An arginine partway along a strongly basic helix marked the binding site on the target, tRNA 2-thiouridine synthesizing protein A from Pseudomonadota. The binder was an antibody Fv with a heavy chain (HC) and a light chain (LC). All structures and binding effects described here were predicted, and none was measured.

Target sequence: MDPDLEVDALGLLCPLPVLRLRKRMQSLPKGARVDLLADDPAAHVDVPHFCAEAGHEFLGVEGHRFALRKG

Starting binder: VH: EVQLLESGGGLVQPGGSLRLSCAVSGITFSEYDMNWVRQAPGKGLEWIGIIEASGNTHYATWAKGRFTISRDNSKNTVYLQMNSLRAEDTAVYYCARDNGPRIPLLGFGLWGQGTLVTVSS VL: DIQMTQSPSSVSASVGDRVTITCQSSPSDVDVTVSWYQQKPGKAPKLLIYETSNLQSGVPSRFSGSGSGTDFTLTISSLQPEDFATYYCGGTDLDRMITTFGGGTKVEIK

In silico complex, binder last:
Amino acid sequence: MDPDLEVDALGLLCPLPVLRLRKRMQSLPKGARVDLLADDPAAHVDVPHFCAEAGHEFLGVEGHRFALRKG
Amino acid sequence: EVQLLESGGGLVQPGGSLRLSCAVSGITFSEYDMNWVRQAPGKGLEWIGIIEASGNTHYATWAKGRFTISRDNSKNTVYLQMNSLRAEDTAVYYCARDNGPRIPLLGFGLWGQGTLVTVSS
Amino acid sequence: DIQMTQSPSSVSASVGDRVTITCQSSPSDVDVTVSWYQQKPGKAPKLLIYETSNLQSGVPSRFSGSGSGTDFTLTISSLQPEDFATYYCGGTDLDRMITTFGGGTKVEIK
């Protein structure tokens, strides 16, 4: 499913991918689909943690693409 | 109930060095990013730098080269090493914790009481 | 490092007034998020608003933050006696991981 927003954070290291994600999705309505592209290994920990803390639904990861839904 | 307590301030001569400590209560210290902020008497707030939970550091441009932030997670303590001190470094120095673990610089929700550093001949 | 231009430098207001404080970031091509702080004499700053618009736990709902791009505001909808203080914005450059404070706004009783 195509996302409402795709955030490109390839090449960035912790904590930059999540900081960019938070900023870029801030104006999106509840329910919006967002993909994050990140190749930092820490993103596998950081993205689910961000979703849990911020109340977003983490939908999974495939390769470098982290999928979530704004809560 | 996390508390931050700075210590190590005092009178130092120009050109001198001083190390400040910030003791942090609570068992989750190692997950949080920590900041140093200063305030000269009668002046505004000035951010010095951050040390991430990972140990990575970032500094204001004016602070690079003279100020170094480090942490010791086994002691729940963050440090500010200040070298080549000048009169304009006279300030109250605060440590401050970011609100969320591993999500730095979104807001400093916890602050210490501050420790005064006076640089004077 | 980014600059945060905060205005006004002071405001004289009465209890019940709506007070608006602004910060403008520069340069304009940097992703910036803002936090807002209250400081009373002899005390450490207290966080009011984080990440531009989120109210910090324990802070009264009369405080609100908004903004996008380079322009950010803190609003006190109905000023109370305990709100007389100095307010600071903290602007964060999300790419360089650097925070810069604005120059402050002193809110005084009229």

Numbering is sequential along each chain, and residues without an HC or LC label belong to the target. That arginine, Arg22, initially lay against HC Ile103 and HC Leu106 and formed a salt bridge with LC Glu51. Along the same helix, CDR-H3 and CDR-L3 covered the nonpolar Pro15, Leu16 and Leu19, while LC Asp95 paired with Arg20 and LC Asp31 with Arg24. The starting design served as the first lead.

With the starting design as the baseline, HC Pro104Phe sharply lowered predicted affinity. The CDR-H3 proline had rested on Pro15 and Leu19, whereas the variant could not be placed reliably on the target. Proline is compact and restricts the backbone, so phenylalanine may have both crowded the site and loosened the loop.

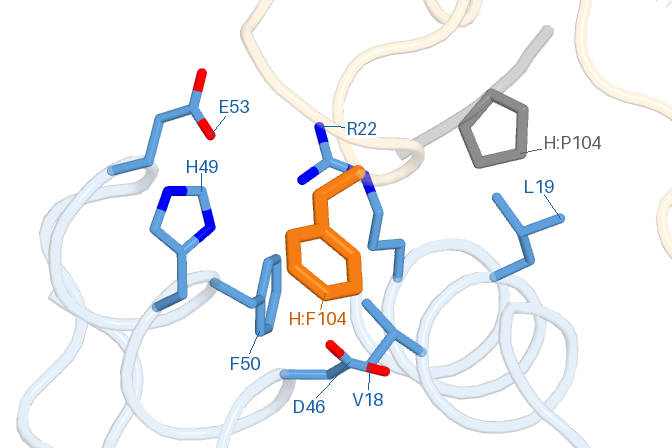
HC Pro104Phe, overlaid on the earlier pose near Leu19 and Arg22, with the old side chain in gray, the new in orange and target residues in blue. Only one of the repeated predictions is pictured each time, with dashes for its possible hydrogen bonds; the description keeps to bonds found in a majority of the models.

In the model, HC Pro104Ile with LC Leu94Val appeared to leave the binder much worse at binding. LC Leu94, in CDR-L3, had lain against Leu19 and Lys23. Both replacements were nonpolar, yet no dependable binding geometry emerged, and the loss could not be assigned to either one.

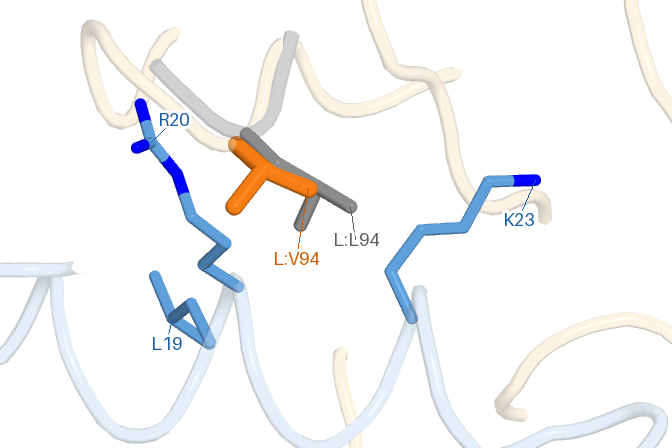
LC Leu94Val, overlaid on the earlier pose beside Leu19, Arg20 and Lys23.

The pairing of HC Glu52Gln and LC Asp31Glu improved predicted affinity. In CDR-L1, the aspartate had formed a salt bridge with Arg24 only, while the longer glutamate lay against both Lys23 and Arg24 and paired with their charges. In CDR-H2, HC Gln52 kept little of the former contact with Pro15, and elsewhere HC Ile103 gained contact with Phe50. The glutamate's reach offered a plausible explanation, although the changes were not separated. Both were carried forward.

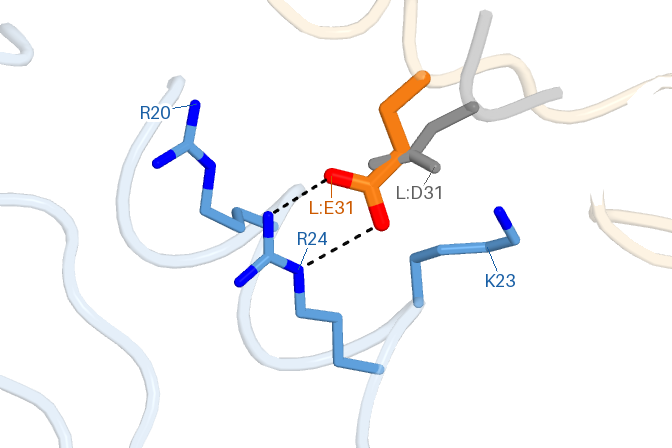
LC Asp31Glu with Arg20, Lys23 and Arg24.

The HC Leu105Lys variant's affinity was estimated to be higher than that of the current lead. This CDR-H3 leucine had only grazed Arg22, whereas lysine formed a salt bridge with Glu53, an acidic residue beside the basic helix. That pairing apparently outweighed the loss of contact between LC Met97 and Pro15. The lysine was retained.

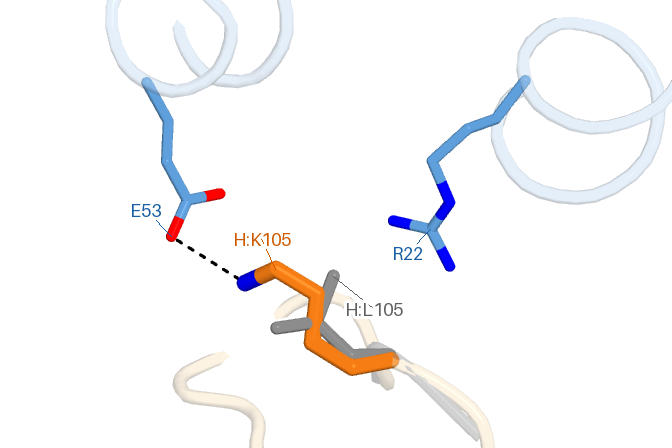
HC Leu105Lys with Arg22 and Glu53.

Against this new baseline, HC Leu106Arg with LC Val32Leu greatly lowered computed affinity. HC Leu106 had covered Leu19, but arginine found no stable partner. In CDR-L1, LC Leu32 lost the backbone hydrogen bond that valine had made to Lys23. A new salt bridge from LC Glu31 to Arg20 did not compensate.

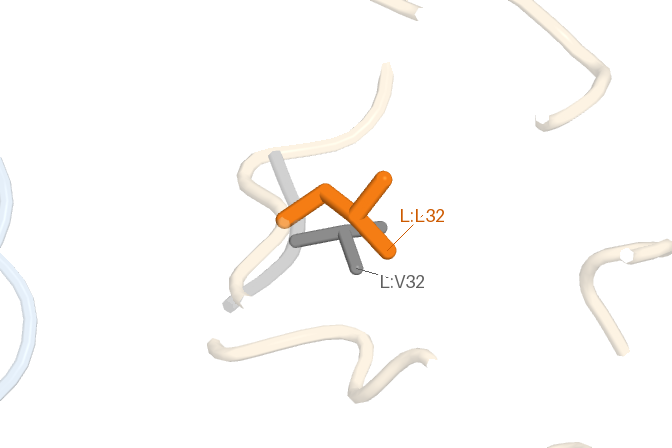
LC Val32Leu, with no target residue near enough to be drawn.

Modelling suggested that HC Pro104Trp with HC Leu106Glu left the binder far worse at binding. In the current lead both original residues touched Leu19, and the proline also contacted Pro15 and made a backbone hydrogen bond to Arg22. The variant's placement was uncertain. A large ring and a charge were probably poor substitutes over this nonpolar patch.

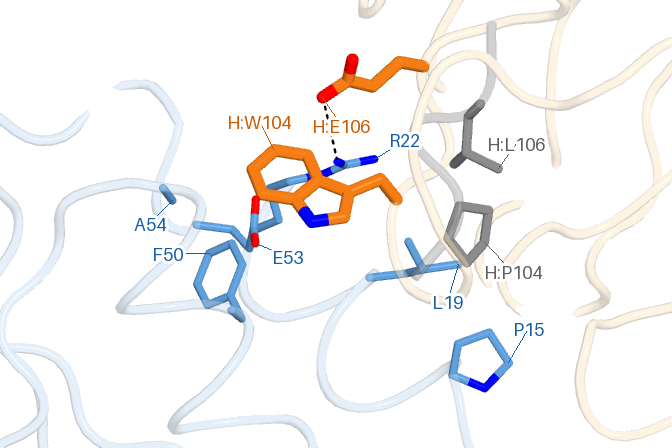
HC Pro104Trp and HC Leu106Glu with Pro15, Leu19, Arg22 and Glu53.

As for LC Glu31Tyr with LC Val32Gln, the pair weakened predicted affinity substantially. Tyrosine lay against Arg20 and Arg24, but offered Arg24 a hydrogen bond in place of a salt bridge. LC Gln32 kept the backbone bond to Lys23, while HC Leu106 lost Leu19. Removing a negative charge beside basic residues may have contributed.

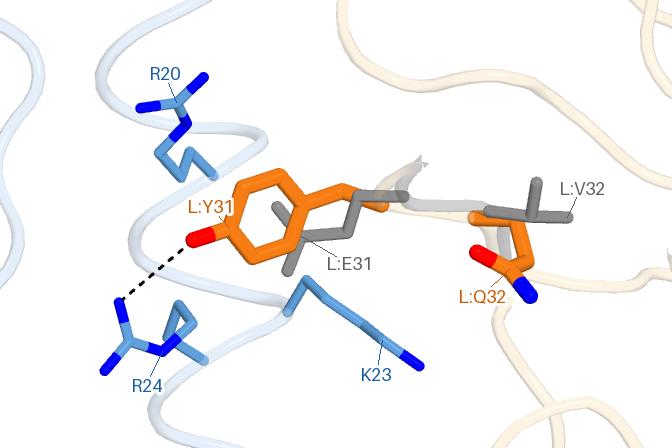
LC Glu31Tyr and LC Val32Gln with Arg20, Lys23 and Arg24.

The affinity of LC Glu51Ala was estimated to be lower than that of the current lead. Alanine preserved this CDR-L2 position's backbone hydrogen bond to Gln26 but gave up both the packing and the salt bridge with Arg22. Because the change stood alone, it pointed to a contribution from the glutamate side chain itself.

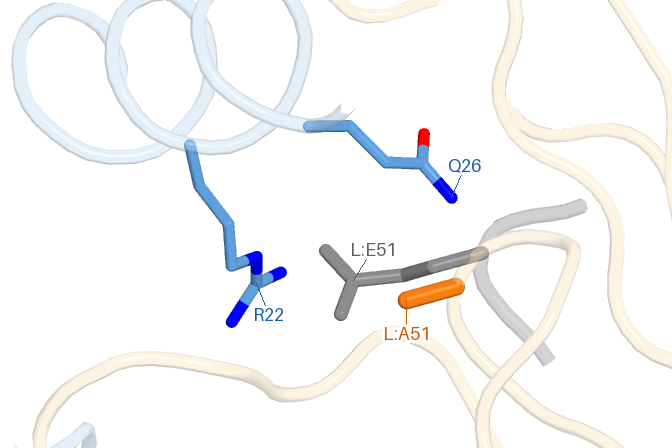
LC Glu51Ala with Arg22 and Gln26.

Relative to the current lead, HC Arg102Glu with HC Pro104Ile lowered predicted affinity by a wide margin. The CDR-H3 arginine had only brushed His49, and the variant yielded no trustworthy complex. Loss of the proline could have sufficed, so little could be concluded about the charge reversal.

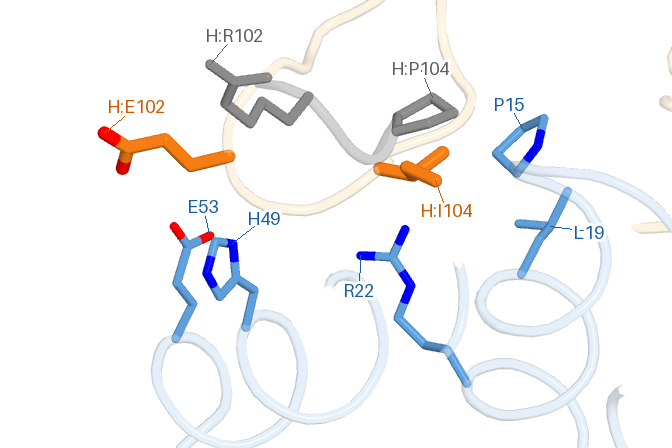
HC Arg102Glu and HC Pro104Ile with Pro15, Leu19, Arg22 and His49.

In the model, HC Ile103Met with LC Asp95Met appeared to leave the binder better at binding. HC Met103 kept isoleucine's contacts with Val18 and Asp46 and exchanged His49 and Phe50 for Pro15. In CDR-L3, LC Met95 gave up the salt bridge to Arg20 and settled against Leu12 in a target loop. LC Val32 also lost its backbone bond to Lys23. Flexible nonpolar side chains may have fitted these surfaces better, though neither change could be credited alone. This variant became the current lead.

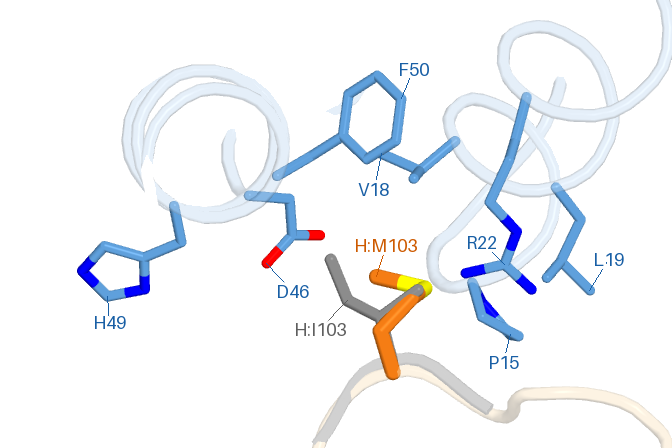
HC Ile103Met with Pro15, Val18, Asp46, His49 and Phe50.

The combination of HC Met103Glu and LC Leu94Phe greatly weakened predicted affinity. The binder adopted a different pose. HC Glu103 left the Pro15, Val18 and Asp46 surface for Leu19 and a salt bridge with Arg20. LC Phe94 moved from Lys23 to Cys14, Pro15 and Asp46, with a backbone bond to Arg22. Repulsion between glutamate and Asp46 might have disfavored the original arrangement.

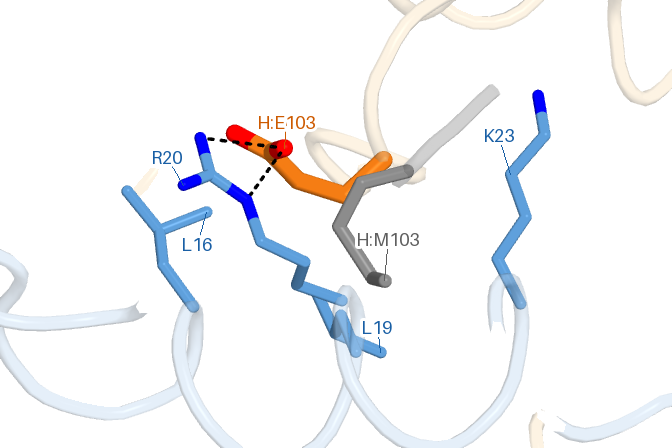
HC Met103Glu with Leu16, Leu19, Arg20 and Lys23, the earlier binder overlaid on the new pose.

For LC Glu31Asp with LC Glu51Ala, estimated affinity was far below that of the current lead. Aspartate kept the salt bridges to Lys23 and Arg24 but no longer packed against Lys23, and alanine retained only marginal contact with Arg22 and Gln26. New backbone bonds from HC Lys105 to Arg22 and LC Val32 to Lys23 did not offset this, nor did contact between LC Leu94 and Leu19. The drop exceeded that for alanine alone on an earlier lead, hinting that the shorter acid added a cost.

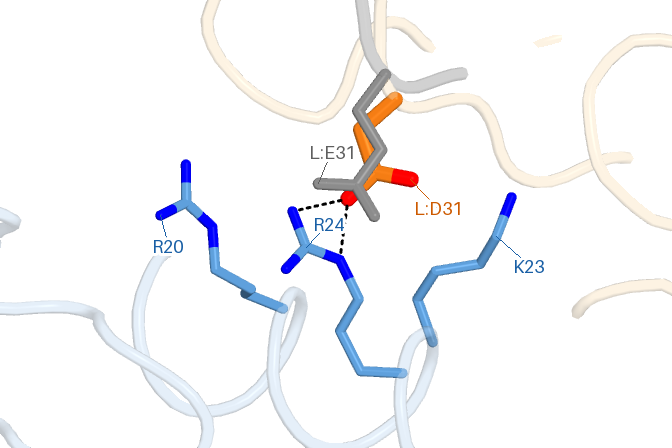
LC Glu31Asp with Arg20, Lys23 and Arg24.

With the current lead as the baseline, LC Glu31Gln markedly lowered computed affinity. Glutamine still lay against Lys23, but the salt bridges to Lys23 and Arg24 disappeared. LC Val32 regained its backbone bond and LC Met97 its contact with Pro15. Since glutamine closely matches glutamate in size, the result implicated the negative charge.

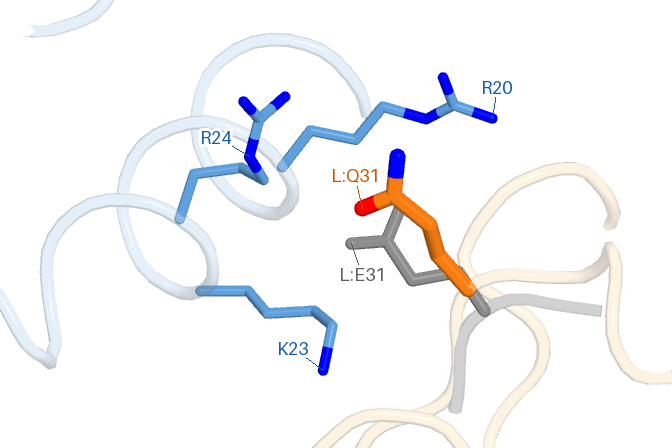
LC Glu31Gln with Arg20, Lys23 and Arg24.

According to the model, LC Glu31Asp with LC Leu94Asp left the binder much worse at binding. LC Asp31 reached only Arg24, while LC Asp94 replaced leucine's packing against Lys23 with a salt bridge. LC Val32 recovered its backbone bond, but HC Leu106 lost Leu19. Additional charge apparently could not make up for reduced nonpolar contact.

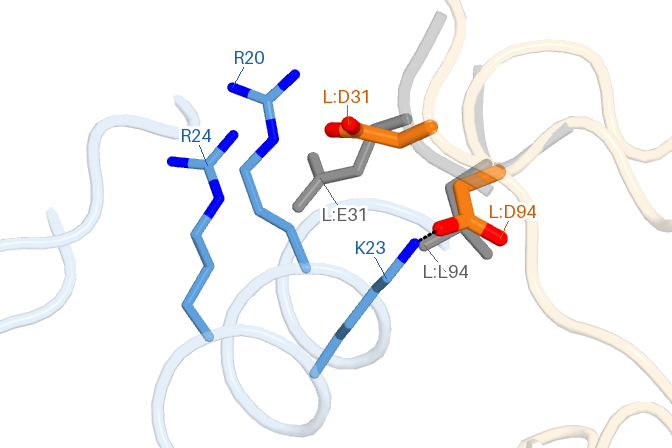
LC Glu31Asp and LC Leu94Asp with Arg20, Lys23 and Arg24.

As for HC Pro104Glu with LC Leu94Asp, these changes severely weakened predicted affinity. Acids replaced the side chains covering Pro15, Leu19 and the stalk of Lys23, and no reliable pose was obtained. Despite the basic surroundings, burying carboxylates there was probably costly.

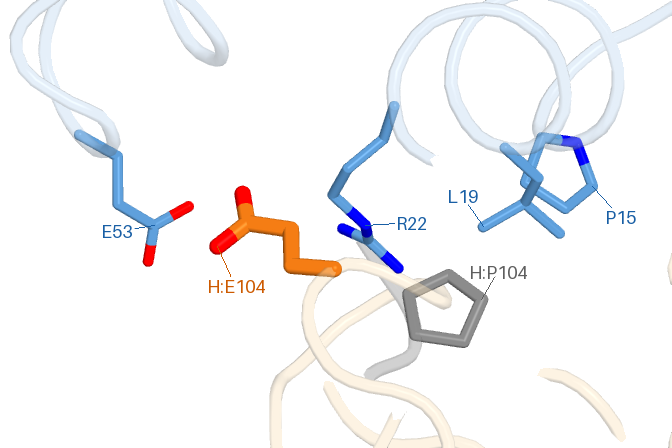
HC Pro104Glu, overlaid on the earlier pose near Pro15, Leu19, Arg22 and Glu53.

The variant carrying HC Met103Leu and LC Met95Tyr had an estimated affinity lower than that of the current lead. Leucine kept Val18 and Asp46 but traded Pro15 for Phe50, resembling the earlier isoleucine. Tyrosine still touched Leu12, and LC Val32 regained its backbone bond. The unbranched methionines may have fitted more closely, but these similar contacts did not clearly explain the decline.

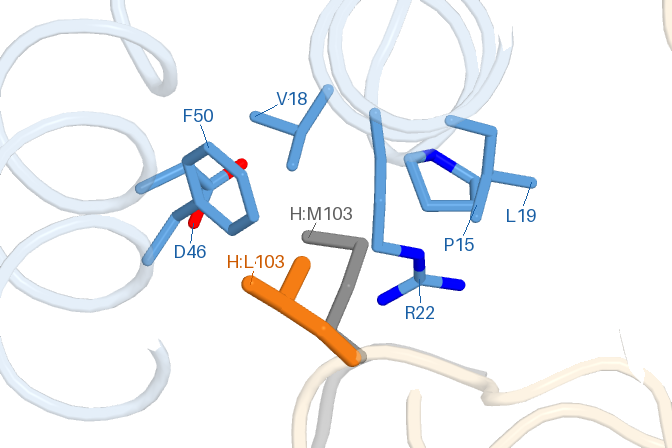
HC Met103Leu with Pro15, Val18, Asp46 and Phe50.

Compared with the current lead, LC Val32Pro lowered predicted affinity steeply. Valine had scarcely touched Lys23, and proline made a backbone hydrogen bond to it. However, LC Glu31 lost its salt bridge to Arg24, HC Leu106 lost Leu19, and LC Met95 lost Leu12. Proline may have reshaped CDR-L1 and shifted the wider interface.

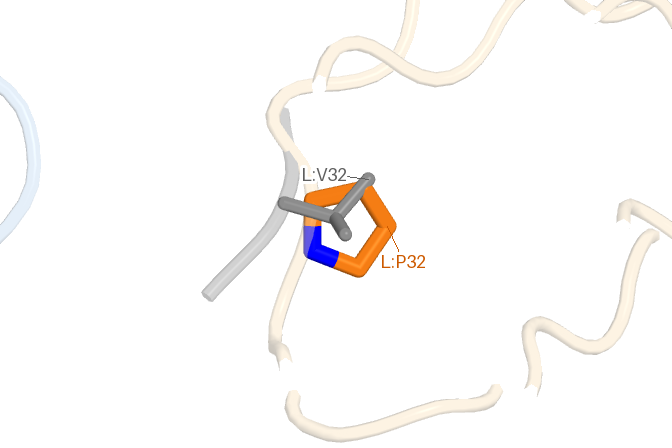
LC Val32Pro, with no target residue within drawing range.

In the model, HC Pro104Tyr appeared to leave the binder far worse at binding. Tyrosine kept the backbone bond to Arg22 but left Pro15 and Leu19 for Val18 and His49. HC Met103 gained a backbone bond to Arg22 while losing Val18 and Asp46. The large ring seemed to displace its neighbor and abandon the patch that proline had covered.

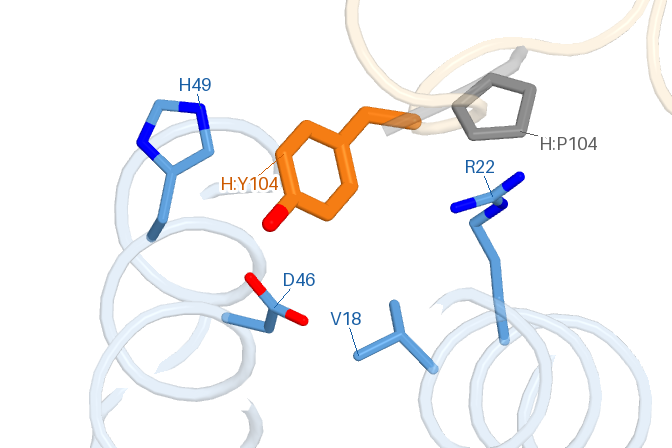
HC Pro104Tyr with Val18, Arg22, Asp46 and His49, the earlier binder overlaid on the new pose.

The best design overall combined HC Glu52Gln, HC Ile103Met, HC Leu105Lys, LC Asp31Glu and LC Asp95Met. It was predicted to bind far better than the starting design, with a confidently modelled interface.

Final binder: VH: EVQLLESGGGLVQPGGSLRLSCAVSGITFSEYDMNWVRQAPGKGLEWIGIIQASGNTHYATWAKGRFTISRDNSKNTVYLQMNSLRAEDTAVYYCARDNGPRMPKLGFGLWGQGTLVTVSS VL: DIQMTQSPSSVSASVGDRVTITCQSSPSDVEVTVSWYQQKPGKAPKLLIYETSNLQSGVPSRFSGSGSGTDFTLTISSLQPEDFATYYCGGTDLMRMITTFGGGTKVEIK

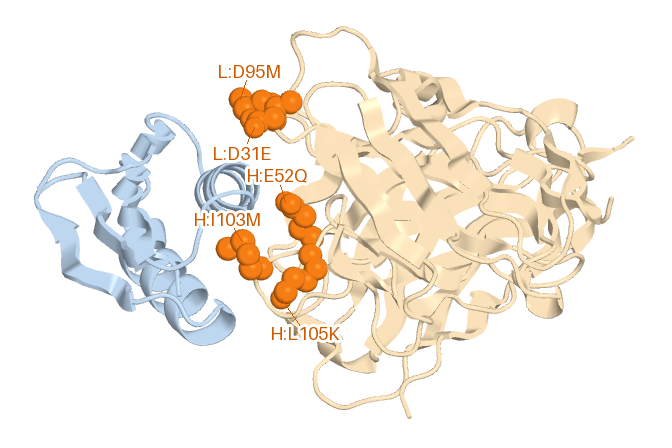
The final complex, with the target in pale blue, the binder in pale orange and side chains differing from the start as orange spheres.

The predictions favored a nonpolar center flanked by matched charges. At the center, they favored HC Pro104 over Pro15 and Leu19, supported by HC Leu106 on Leu19, LC Met97 on Leu16 and Leu19, and LC Leu94 against Lys23. Methionines at HC 103, against Pro15, Val18 and Asp46, and at LC 95, against Leu12, were preferred as a pair. Around these, the preferred charges were LC Glu31 for Lys23 and Arg24, LC Glu51 for Arg22, and HC Lys105 for Glu53, with LC Glu51 and LC Ser53 also hydrogen bonding to Gln26.

The predictions disfavored every tested replacement of HC Pro104, removal of the charge at LC 31 or LC 51, and proline at LC 32. Charges at HC 103, HC 106 and LC 94 also fared poorly, although each was tested only alongside another change. A new salt bridge or backbone bond was generally not favored when it came at the expense of nonpolar contact around Pro15 and Leu19.